An antibody Fv against a Vibrio DUF3293 protein

A strand glutamate lay at the heart of this site on a DUF3293 domain-containing protein from Vibrio. The starting binder, an antibody Fv, met it with both an aromatic ring and a like charge. All structures and changes in binding described here were computed, not measured, and reflect how a predictive model judged each variant's interface.

Target sequence: MNIDSQLWAAYSDPYFRFSDEYSCDSFAIITAWNPSSHLLPKDENKRKNQQLSQEINHNYSVEVLVGDKTFSWVEESFAVEMSESHAIWLARKFGQNAIYFVEGEMLYLISCLEDNTKLALGDWRIRCR

Starting binder: VH: QVQLQESGPGLVKPSETLSLTCTVSGFPLRGKSMHWVRQAPGKGLEWLGVINNRRKPYYNTPFTSRLTISVDTSKNQFSLKLSSVTAADTAVYYCARLDFFTLAHWGQGTLVTVSS VL: EIVLTQSPDFQSVTPKEKVTITCRASQSVEIFLHWYQQKPDQSPKLLIKHVSSLESGIPSRFSGSGSGTDFTLTINSLEAEDAATYYCQQKDGGLITFGQGTKLEIK

The predicted pose of the binder on its target:
Amino acid sequence: MNIDSQLWAAYSDPYFRFSDEYSCDSFAIITAWNPSSHLLPKDENKRKNQQLSQEINHNYSVEVLVGDKTFSWVEESFAVEMSESHAIWLARKFGQNAIYFVEGEMLYLISCLEDNTKLALGDWRIRCR
Amino acid sequence: QVQLQESGPGLVKPSETLSLTCTVSGFPLRGKSMHWVRQAPGKGLEWLGVINNRRKPYYNTPFTSRLTISVDTSKNQFSLKLSSVTAADTAVYYCARLDFFTLAHWGQGTLVTVSS
Amino acid sequence: EIVLTQSPDFQSVTPKEKVTITCRASQSVEIFLHWYQQKPDQSPKLLIKHVSSLESGIPSRFSGSGSGTDFTLTINSLEAEDAATYYCQQKDGGLITFGQGTKLEIK
């Protein structure tokens, strides 16, 4: 099963707003909002993210907004110190199509579906607002 | 269910230290940024400071010399101490939890009066 | 420090009237501006986050707009229960600032 090409294109141009300083060489950005890219009511998204927050409670994490360049669209997400494989597993548990992963300076968009797609997006810091 | 409750003495003498505790329930305190906000009678909201998700405090500039915010995760409590108080520190004091960029959860507030 | 200036400080309003409150930031906060309602003897209540996103349970007569430095809270067809003080808020790094407040009273 592959991610829809229009969704993948939208995922390929993310911007980030961190709620606090975050300093980590390797981390994932994950959310429980809108599983399978289907819009949910705000209360349901909040509840799903509370569940995800409990799963990562022992990890070094910071709240982050992920959105387009103007943040006309946003998802409440978490930056989490976690291995790539663990982050993919956790995102699948919450029905997510994709995650972001940072290794050193490089930002990756990673499919959580069976297509094993991983796309390099350049330096993650130029996408921080 | 998230709950925040301020507690402490309602009356403090000038020059003494104001001490308040916020007791939290319905969520683990680990990983959350916790804030103090006050409101003088008839006045607006004034942000005092935060202890962030990594237990580091940040204080509003006018309070940096007098304010201490701390946390005791074993008791699900965080605390405010404001030293050298004057009548200008008379206010309702609120504790609040940050969710992302907003203070979505507030205590009911506690009035502290500074009077001789 | 980012200063938020609200206008007006006070307004007497009639039920069913459309009410507009403004908030101006001393420098751009992009879309990271939020609105709170505080009724007498109550804690502040989050109404709107990120300019225009209504919190769950907030009536649809409330709306927000703006970006950058100029923001507006609108109450379309005011109800008596909307008599309260309204605050805008932003967060920059670890620092939070509030506007000075706008008090609405029913005539």

HC and LC mark the binder's heavy and light chains, each numbered sequentially rather than by an antibody scheme. Residues without either label belong to the target.

At the start, HC Phe100 in CDR-H3 made a backbone hydrogen bond to that glutamate, Glu63, and rested against it and Val64, Glu76, Ser77 and Phe78. HC Phe101 covered Arg17, Phe18, Ser19 and Leu65, while LC Phe32 lay against Arg17, Leu65 and Phe71.

Trial 1. The predicted grip of the HC p.Asn53Arg + LC p.Ile31Leu variant was about as tight as that of the starting design. In CDR-H2, HC Arg53 exchanged a hydrogen bond to the Ser61 backbone for contact with Val62. In CDR-L1, leucine lay against Phe71 as isoleucine had, consistent with their similar size and hydrophobicity. Neither change was kept.

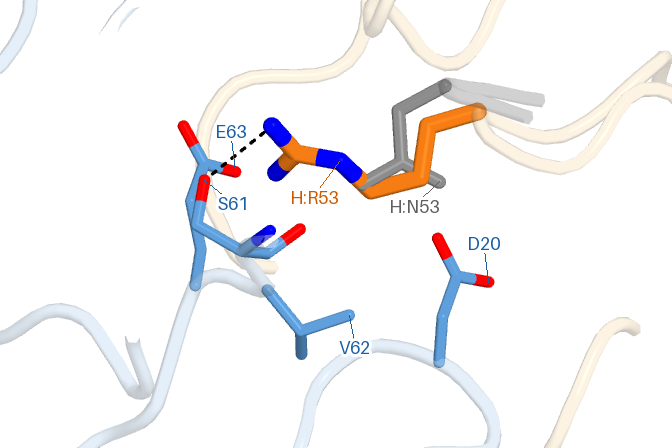
HC p.Asn53Arg is shown with the old side chain in gray, the new one in orange, and target Asp20, Ser61, Val62 and Glu63 in blue. Dashes in these pictures mark polar contacts in a single prediction; the text follows the consensus of the predictions, so the two can differ.

Trial 2. For HC p.Asn53Pro + LC p.Gly93Lys, predicted affinity rose, and the variant became the running best. HC Pro53 gave up the bond to Ser61 and found no lasting partner, while LC Lys93 in CDR-L3 only grazed Ser19, as glycine had. Nearby, HC Arg55 gained a salt bridge to Asp20. Proline may have reshaped CDR-H2 to allow this, but neither change was tested alone.

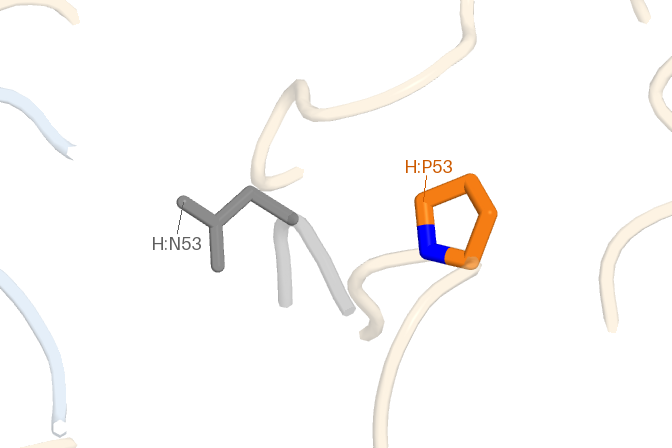
HC p.Asn53Pro is shown with the old binder overlaid on the new pose and no target residue near enough to draw.

Trial 3. With HC p.Gly31Tyr + HC p.Pro53Asn + LC p.Gly94Pro on the binder, modelled binding went up, and all three changes were carried forward. In CDR-H1, HC Tyr31 laid a ring against Asn59 and Tyr60, where glycine had made no stable contact. The restored HC Asn53 now met Asp20 and hydrogen-bonded to the Glu21 backbone. LC position 94 stayed out of regular contact. Elsewhere, HC Tyr58 gained a hydrogen bond to Glu21, while HC Arg30 lost its packing against His58 and HC Arg55 its bridge to Asp20. The added aromatic surface plausibly helped, though its share was not isolated.

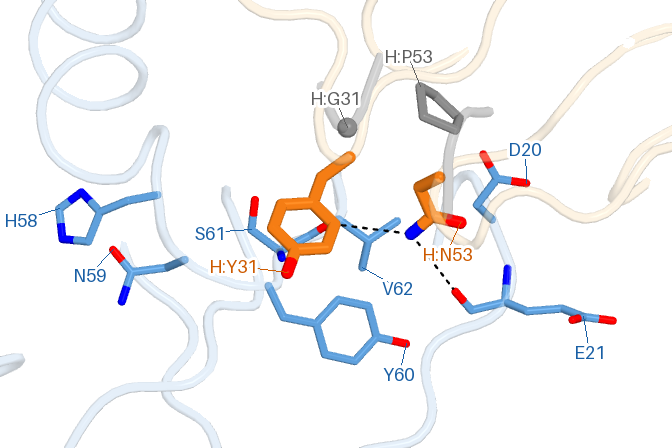
HC p.Gly31Tyr + HC p.Pro53Asn appear with target Asp20, Glu21 and His58 through Val62.

Trial 4. LC p.Leu54Ile left predicted affinity essentially as it was. This CDR-L2 position went from brushing Lys42 to hydrogen-bonding with it through the binder's backbone, an interaction that needs no particular side chain. The running best kept its leucine.

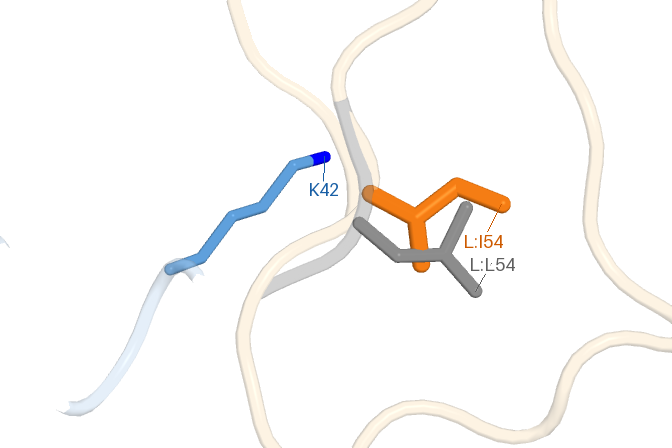
LC p.Leu54Ile is shown beside target Lys42.

Trial 5. When HC p.Leu98Glu + HC p.Thr102Ser were introduced into CDR-H3, computed binding held steady. HC Glu98, like leucine, only skimmed Ser19 and Glu63, and neither residue at HC position 102 engaged the target. HC Asn52 gained packing and a hydrogen bond with Asp20, and LC Ser56 a hydrogen bond to Asp43, without net benefit. Both changes were dropped.

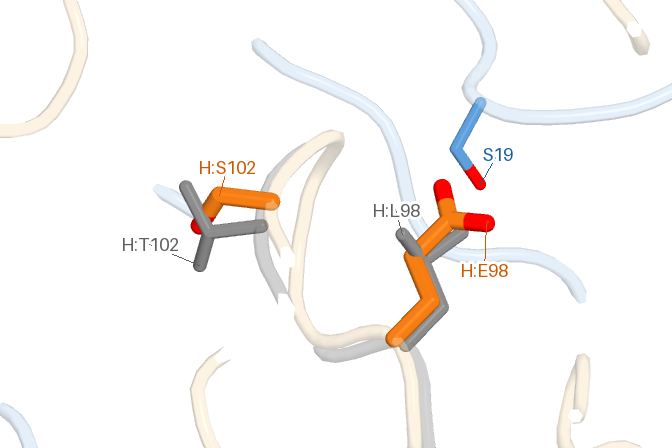
HC p.Leu98Glu + HC p.Thr102Ser appear with target Ser19.

Trial 6. In a word, the prediction for HC p.Arg30Tyr was neutral. The arginine had made glancing contact with Asn57 and His58, and the tyrosine did so with Asn57 alone. This CDR-H1 position seemed too peripheral for either a charge or a ring to matter, and the running best stood.

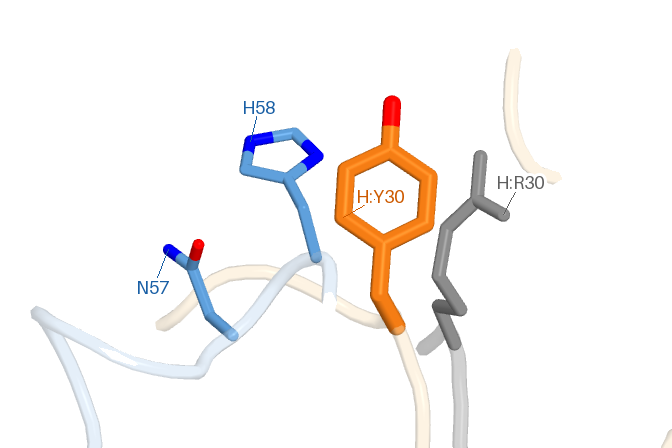
HC p.Arg30Tyr is shown with target Asn57 and His58.

Trial 7. The HC p.Ser33Lys + HC p.Arg54Ile + HC p.Phe100Lys variant's predicted grip was far looser than that of the running best. It could not be placed reliably on the target, so its new contacts were unknown. Previously, HC Ser33 had grazed Asp20, HC Arg54 had packed against and hydrogen-bonded to Tyr60, and HC Phe100 had spanned the strands bearing Val64 and Phe78. Replacing that ring with a flexible, charged chain was a likely cause, though the other changes may have contributed. All were discarded.

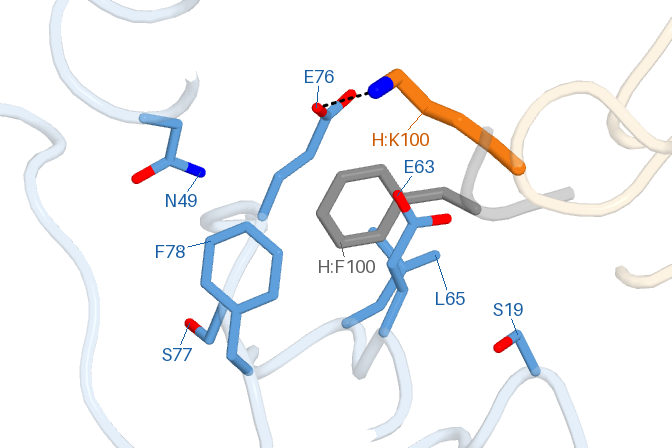
HC p.Phe100Lys appears among target Ser19, Asn49, Glu63, Leu65, Glu76, Ser77 and Phe78.

Trial 8. For HC p.Asn53Thr + HC p.Asp99Lys, predicted affinity stayed level with the running best. HC Thr53 lost the bond to Glu21, but hydrogen-bonded to Asp20 through backbone and side chain and lay against Asp20 and Val62. HC Asn52 also came to rest on Asp20. HC Lys99 removed the like charge beside Glu63, yet only brushed it and Gln50. The lack of a salt bridge may explain why the charge reversal brought no evident gain. Neither change was retained.

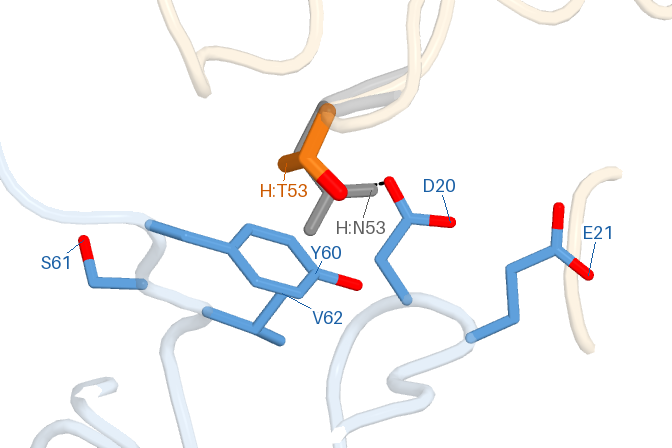
HC p.Asn53Thr is shown with target Asp20, Glu21, Tyr60, Ser61 and Val62.

Trial 9. With HC p.Arg30Lys + HC p.Leu98Glu + LC p.Glu30Gly on the binder, modelled binding was flat. HC Lys30 lost arginine's faint contacts, HC Glu98 again skimmed Ser19 and Glu63, and LC Gly30 gave up a salt bridge to Arg17. Meanwhile HC Asn52 engaged Asp20, and HC Phe100 reached Leu65. Either the bridge was worth little or these gains offset it. The running best was unchanged.

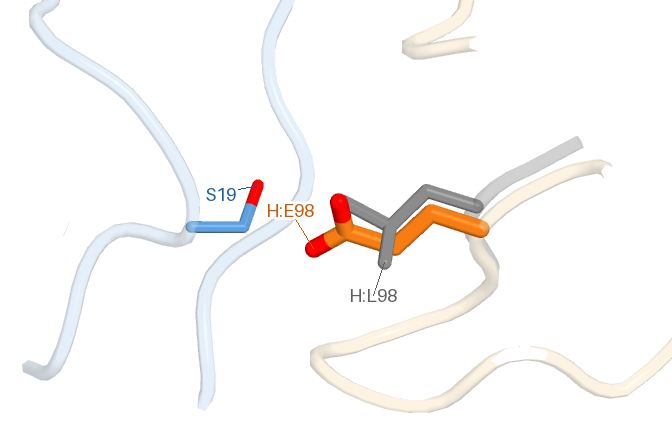
HC p.Leu98Glu is shown beside target Ser19.

Trial 10. HC p.Tyr31Gln + HC p.Arg54Tyr + LC p.His50Phe left computed affinity about where it stood. HC Gln31 traded ring packing for hydrogen bonds to Ser53 and the backbones of Ile56 and Asn57, and leaned on Asn57. HC Tyr54 still lay against Tyr60 but bonded to the Ser61 backbone instead, and LC Phe50 covered Leu65 as histidine had. HC Lys32 gained a salt bridge to Glu63, HC Asn52 and LC Ser56 gained hydrogen bonds, and HC Asn53 lost its packing against Asp20. The exchange appeared roughly even and was not adopted.

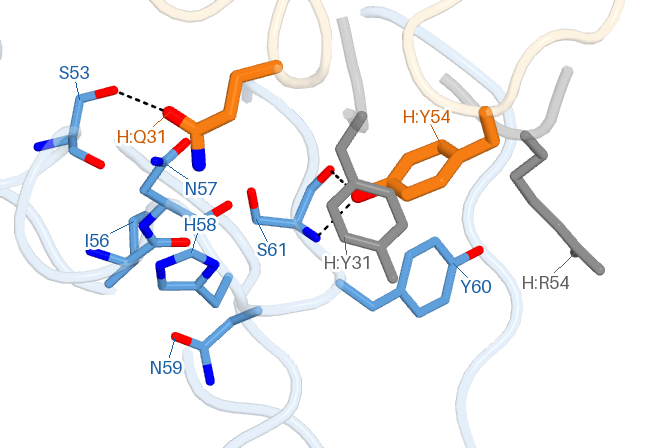
HC p.Tyr31Gln + HC p.Arg54Tyr appear with target Ser53 and Ile56 through Ser61.

Trial 11. Introducing HC p.Leu98Arg gave tighter predicted binding and a new running best. Where leucine had scarcely reached Ser19 and Glu63, arginine hydrogen-bonded to Ser19 and formed a salt bridge with Asp20. HC Phe100 also gained contact with Leu65. Because the change came alone, the gain could be assigned to it. Arginine's reach and positive charge probably suited this acidic loop, which neither leucine nor glutamate had engaged firmly.

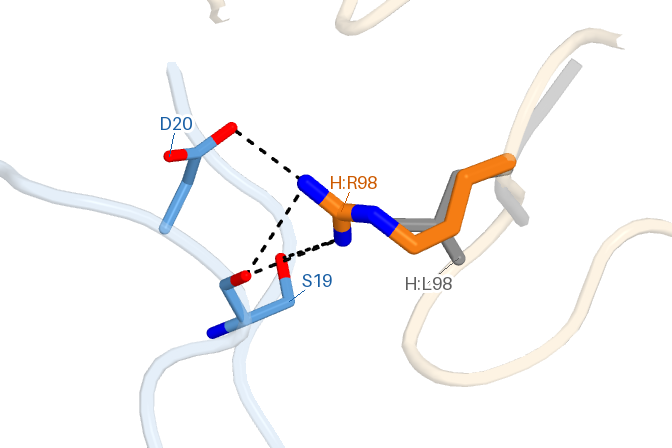
HC p.Leu98Arg is shown with target Ser19 and Asp20.

Trial 12. The predicted effect of HC p.Pro28Ser + HC p.Arg55Gly + LC p.Glu30Gly was, in a word, neutral. HC Ser28 lost proline's contact with Asn57, while HC position 55 had no stable partner before or after. The LC Glu30 bridge to Arg17 disappeared, as did the contact between HC Phe100 and Leu65. These interactions appeared dispensable, but the changes were not kept.

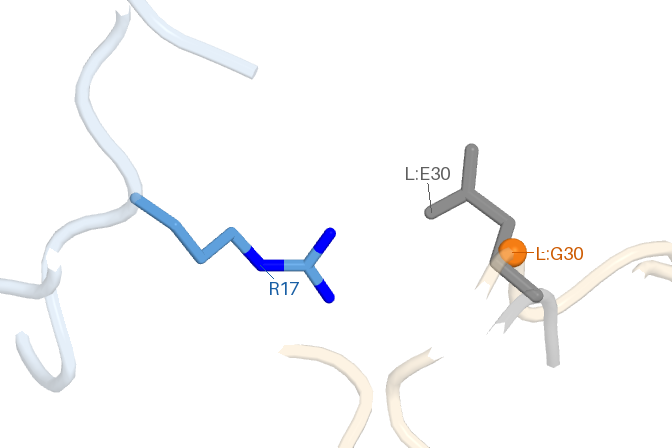
LC p.Glu30Gly is shown beside target Arg17.

Trial 13. The HC p.Ser33His + LC p.Phe32Trp + LC p.Lys49His variant's modelled grip was far looser than that of the running best. HC Ser33 had by now been hydrogen-bonding to Asp20, which histidine merely grazed. LC Trp32 kept Arg17 and Phe71 but lost Leu65. In the framework, LC His49 replaced a salt bridge to Glu76 with a hydrogen bond to Lys42. The links from HC Pro28 to Asn57, HC Arg98 to Ser19 and LC Glu30 to Arg17 also vanished. Bulkier rings and the lost charge may have unsettled the fit, though no single change could be blamed. None was carried forward.

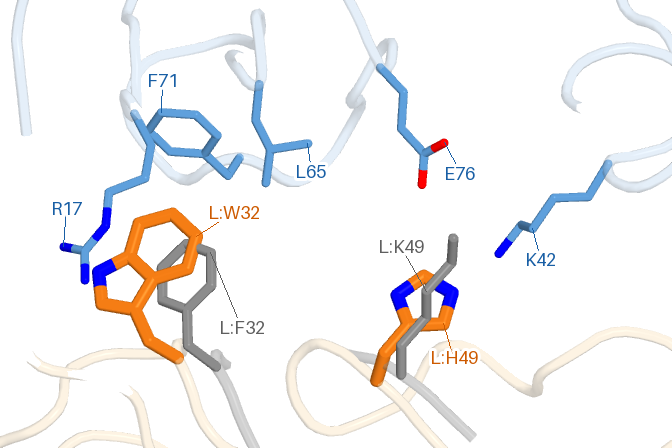
LC p.Phe32Trp + LC p.Lys49His appear with target Arg17, Lys42, Leu65, Phe71 and Glu76.

Trial 14. For HC p.Pro28Ser + HC p.Asn53Gln + LC p.Glu30Gly, predicted affinity stayed level. HC Gln53 kept asparagine's contact with Asp20 and added a hydrogen bond to the Glu21 backbone. The packing against Asn57, the bridge to Arg17 and the HC Phe100 contact with Leu65 were again lost without evident cost. The running best remained in place.

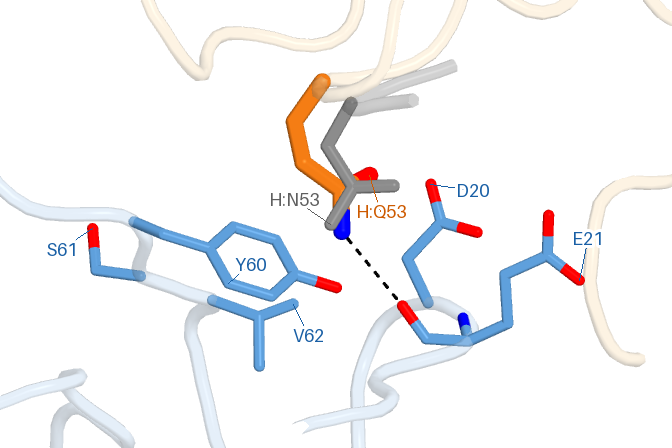
HC p.Asn53Gln is shown with target Asp20, Glu21, Tyr60, Ser61 and Val62.

The overall best was the design from trial 11, which differed from the start by HC p.Gly31Tyr + HC p.Leu98Arg + LC p.Gly93Lys + LC p.Gly94Pro. It was predicted to bind far better than the starting design, and its interface was modelled with confidence.

Final binder: VH: QVQLQESGPGLVKPSETLSLTCTVSGFPLRYKSMHWVRQAPGKGLEWLGVINNRRKPYYNTPFTSRLTISVDTSKNQFSLKLSSVTAADTAVYYCARRDFFTLAHWGQGTLVTVSS VL: EIVLTQSPDFQSVTPKEKVTITCRASQSVEIFLHWYQQKPDQSPKLLIKHVSSLESGIPSRFSGSGSGTDFTLTINSLEAEDAATYYCQQKDKPLITFGQGTKLEIK

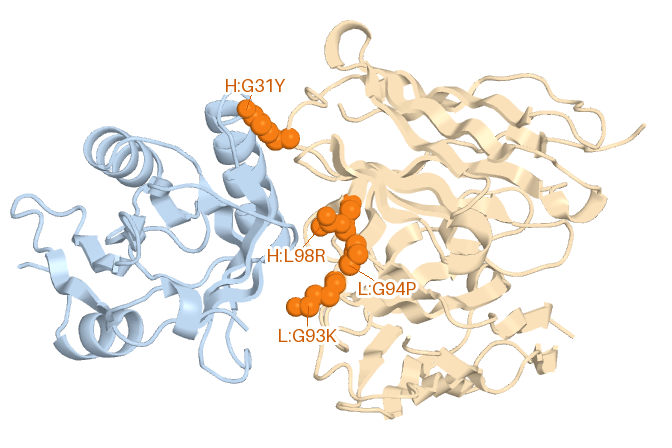
The final complex is shown with the target in pale blue, the binder in pale orange and the side chains that differ from the start as orange spheres.

The predictions favored an aromatic core, with HC Phe100, HC Phe101 and LC Phe32 covering the target's strands and Phe71. Around it, they favored positive side chains that could reach a carboxylate: most clearly HC Arg98 at Asp20, and possibly LC Lys49 at Glu76. HC position 31 seemed best served by a side chain that reached the target, through either tyrosine's ring or glutamine's hydrogen bonds. LC Lys93 and LC Pro94 arrived in improved variants, but their own contacts explained no benefit. HC positions 28, 30, 53 and 55 and LC position 30 tolerated substitution.

The predictions argued against the combinations that put a charge in place of HC Phe100, or that enlarged LC Phe32 while removing LC Lys49. Both also enlarged HC Ser33, and the first removed HC Arg54, so the cautious choice was a small polar residue beside Asp20 and a side chain able to pack and hydrogen-bond near Tyr60.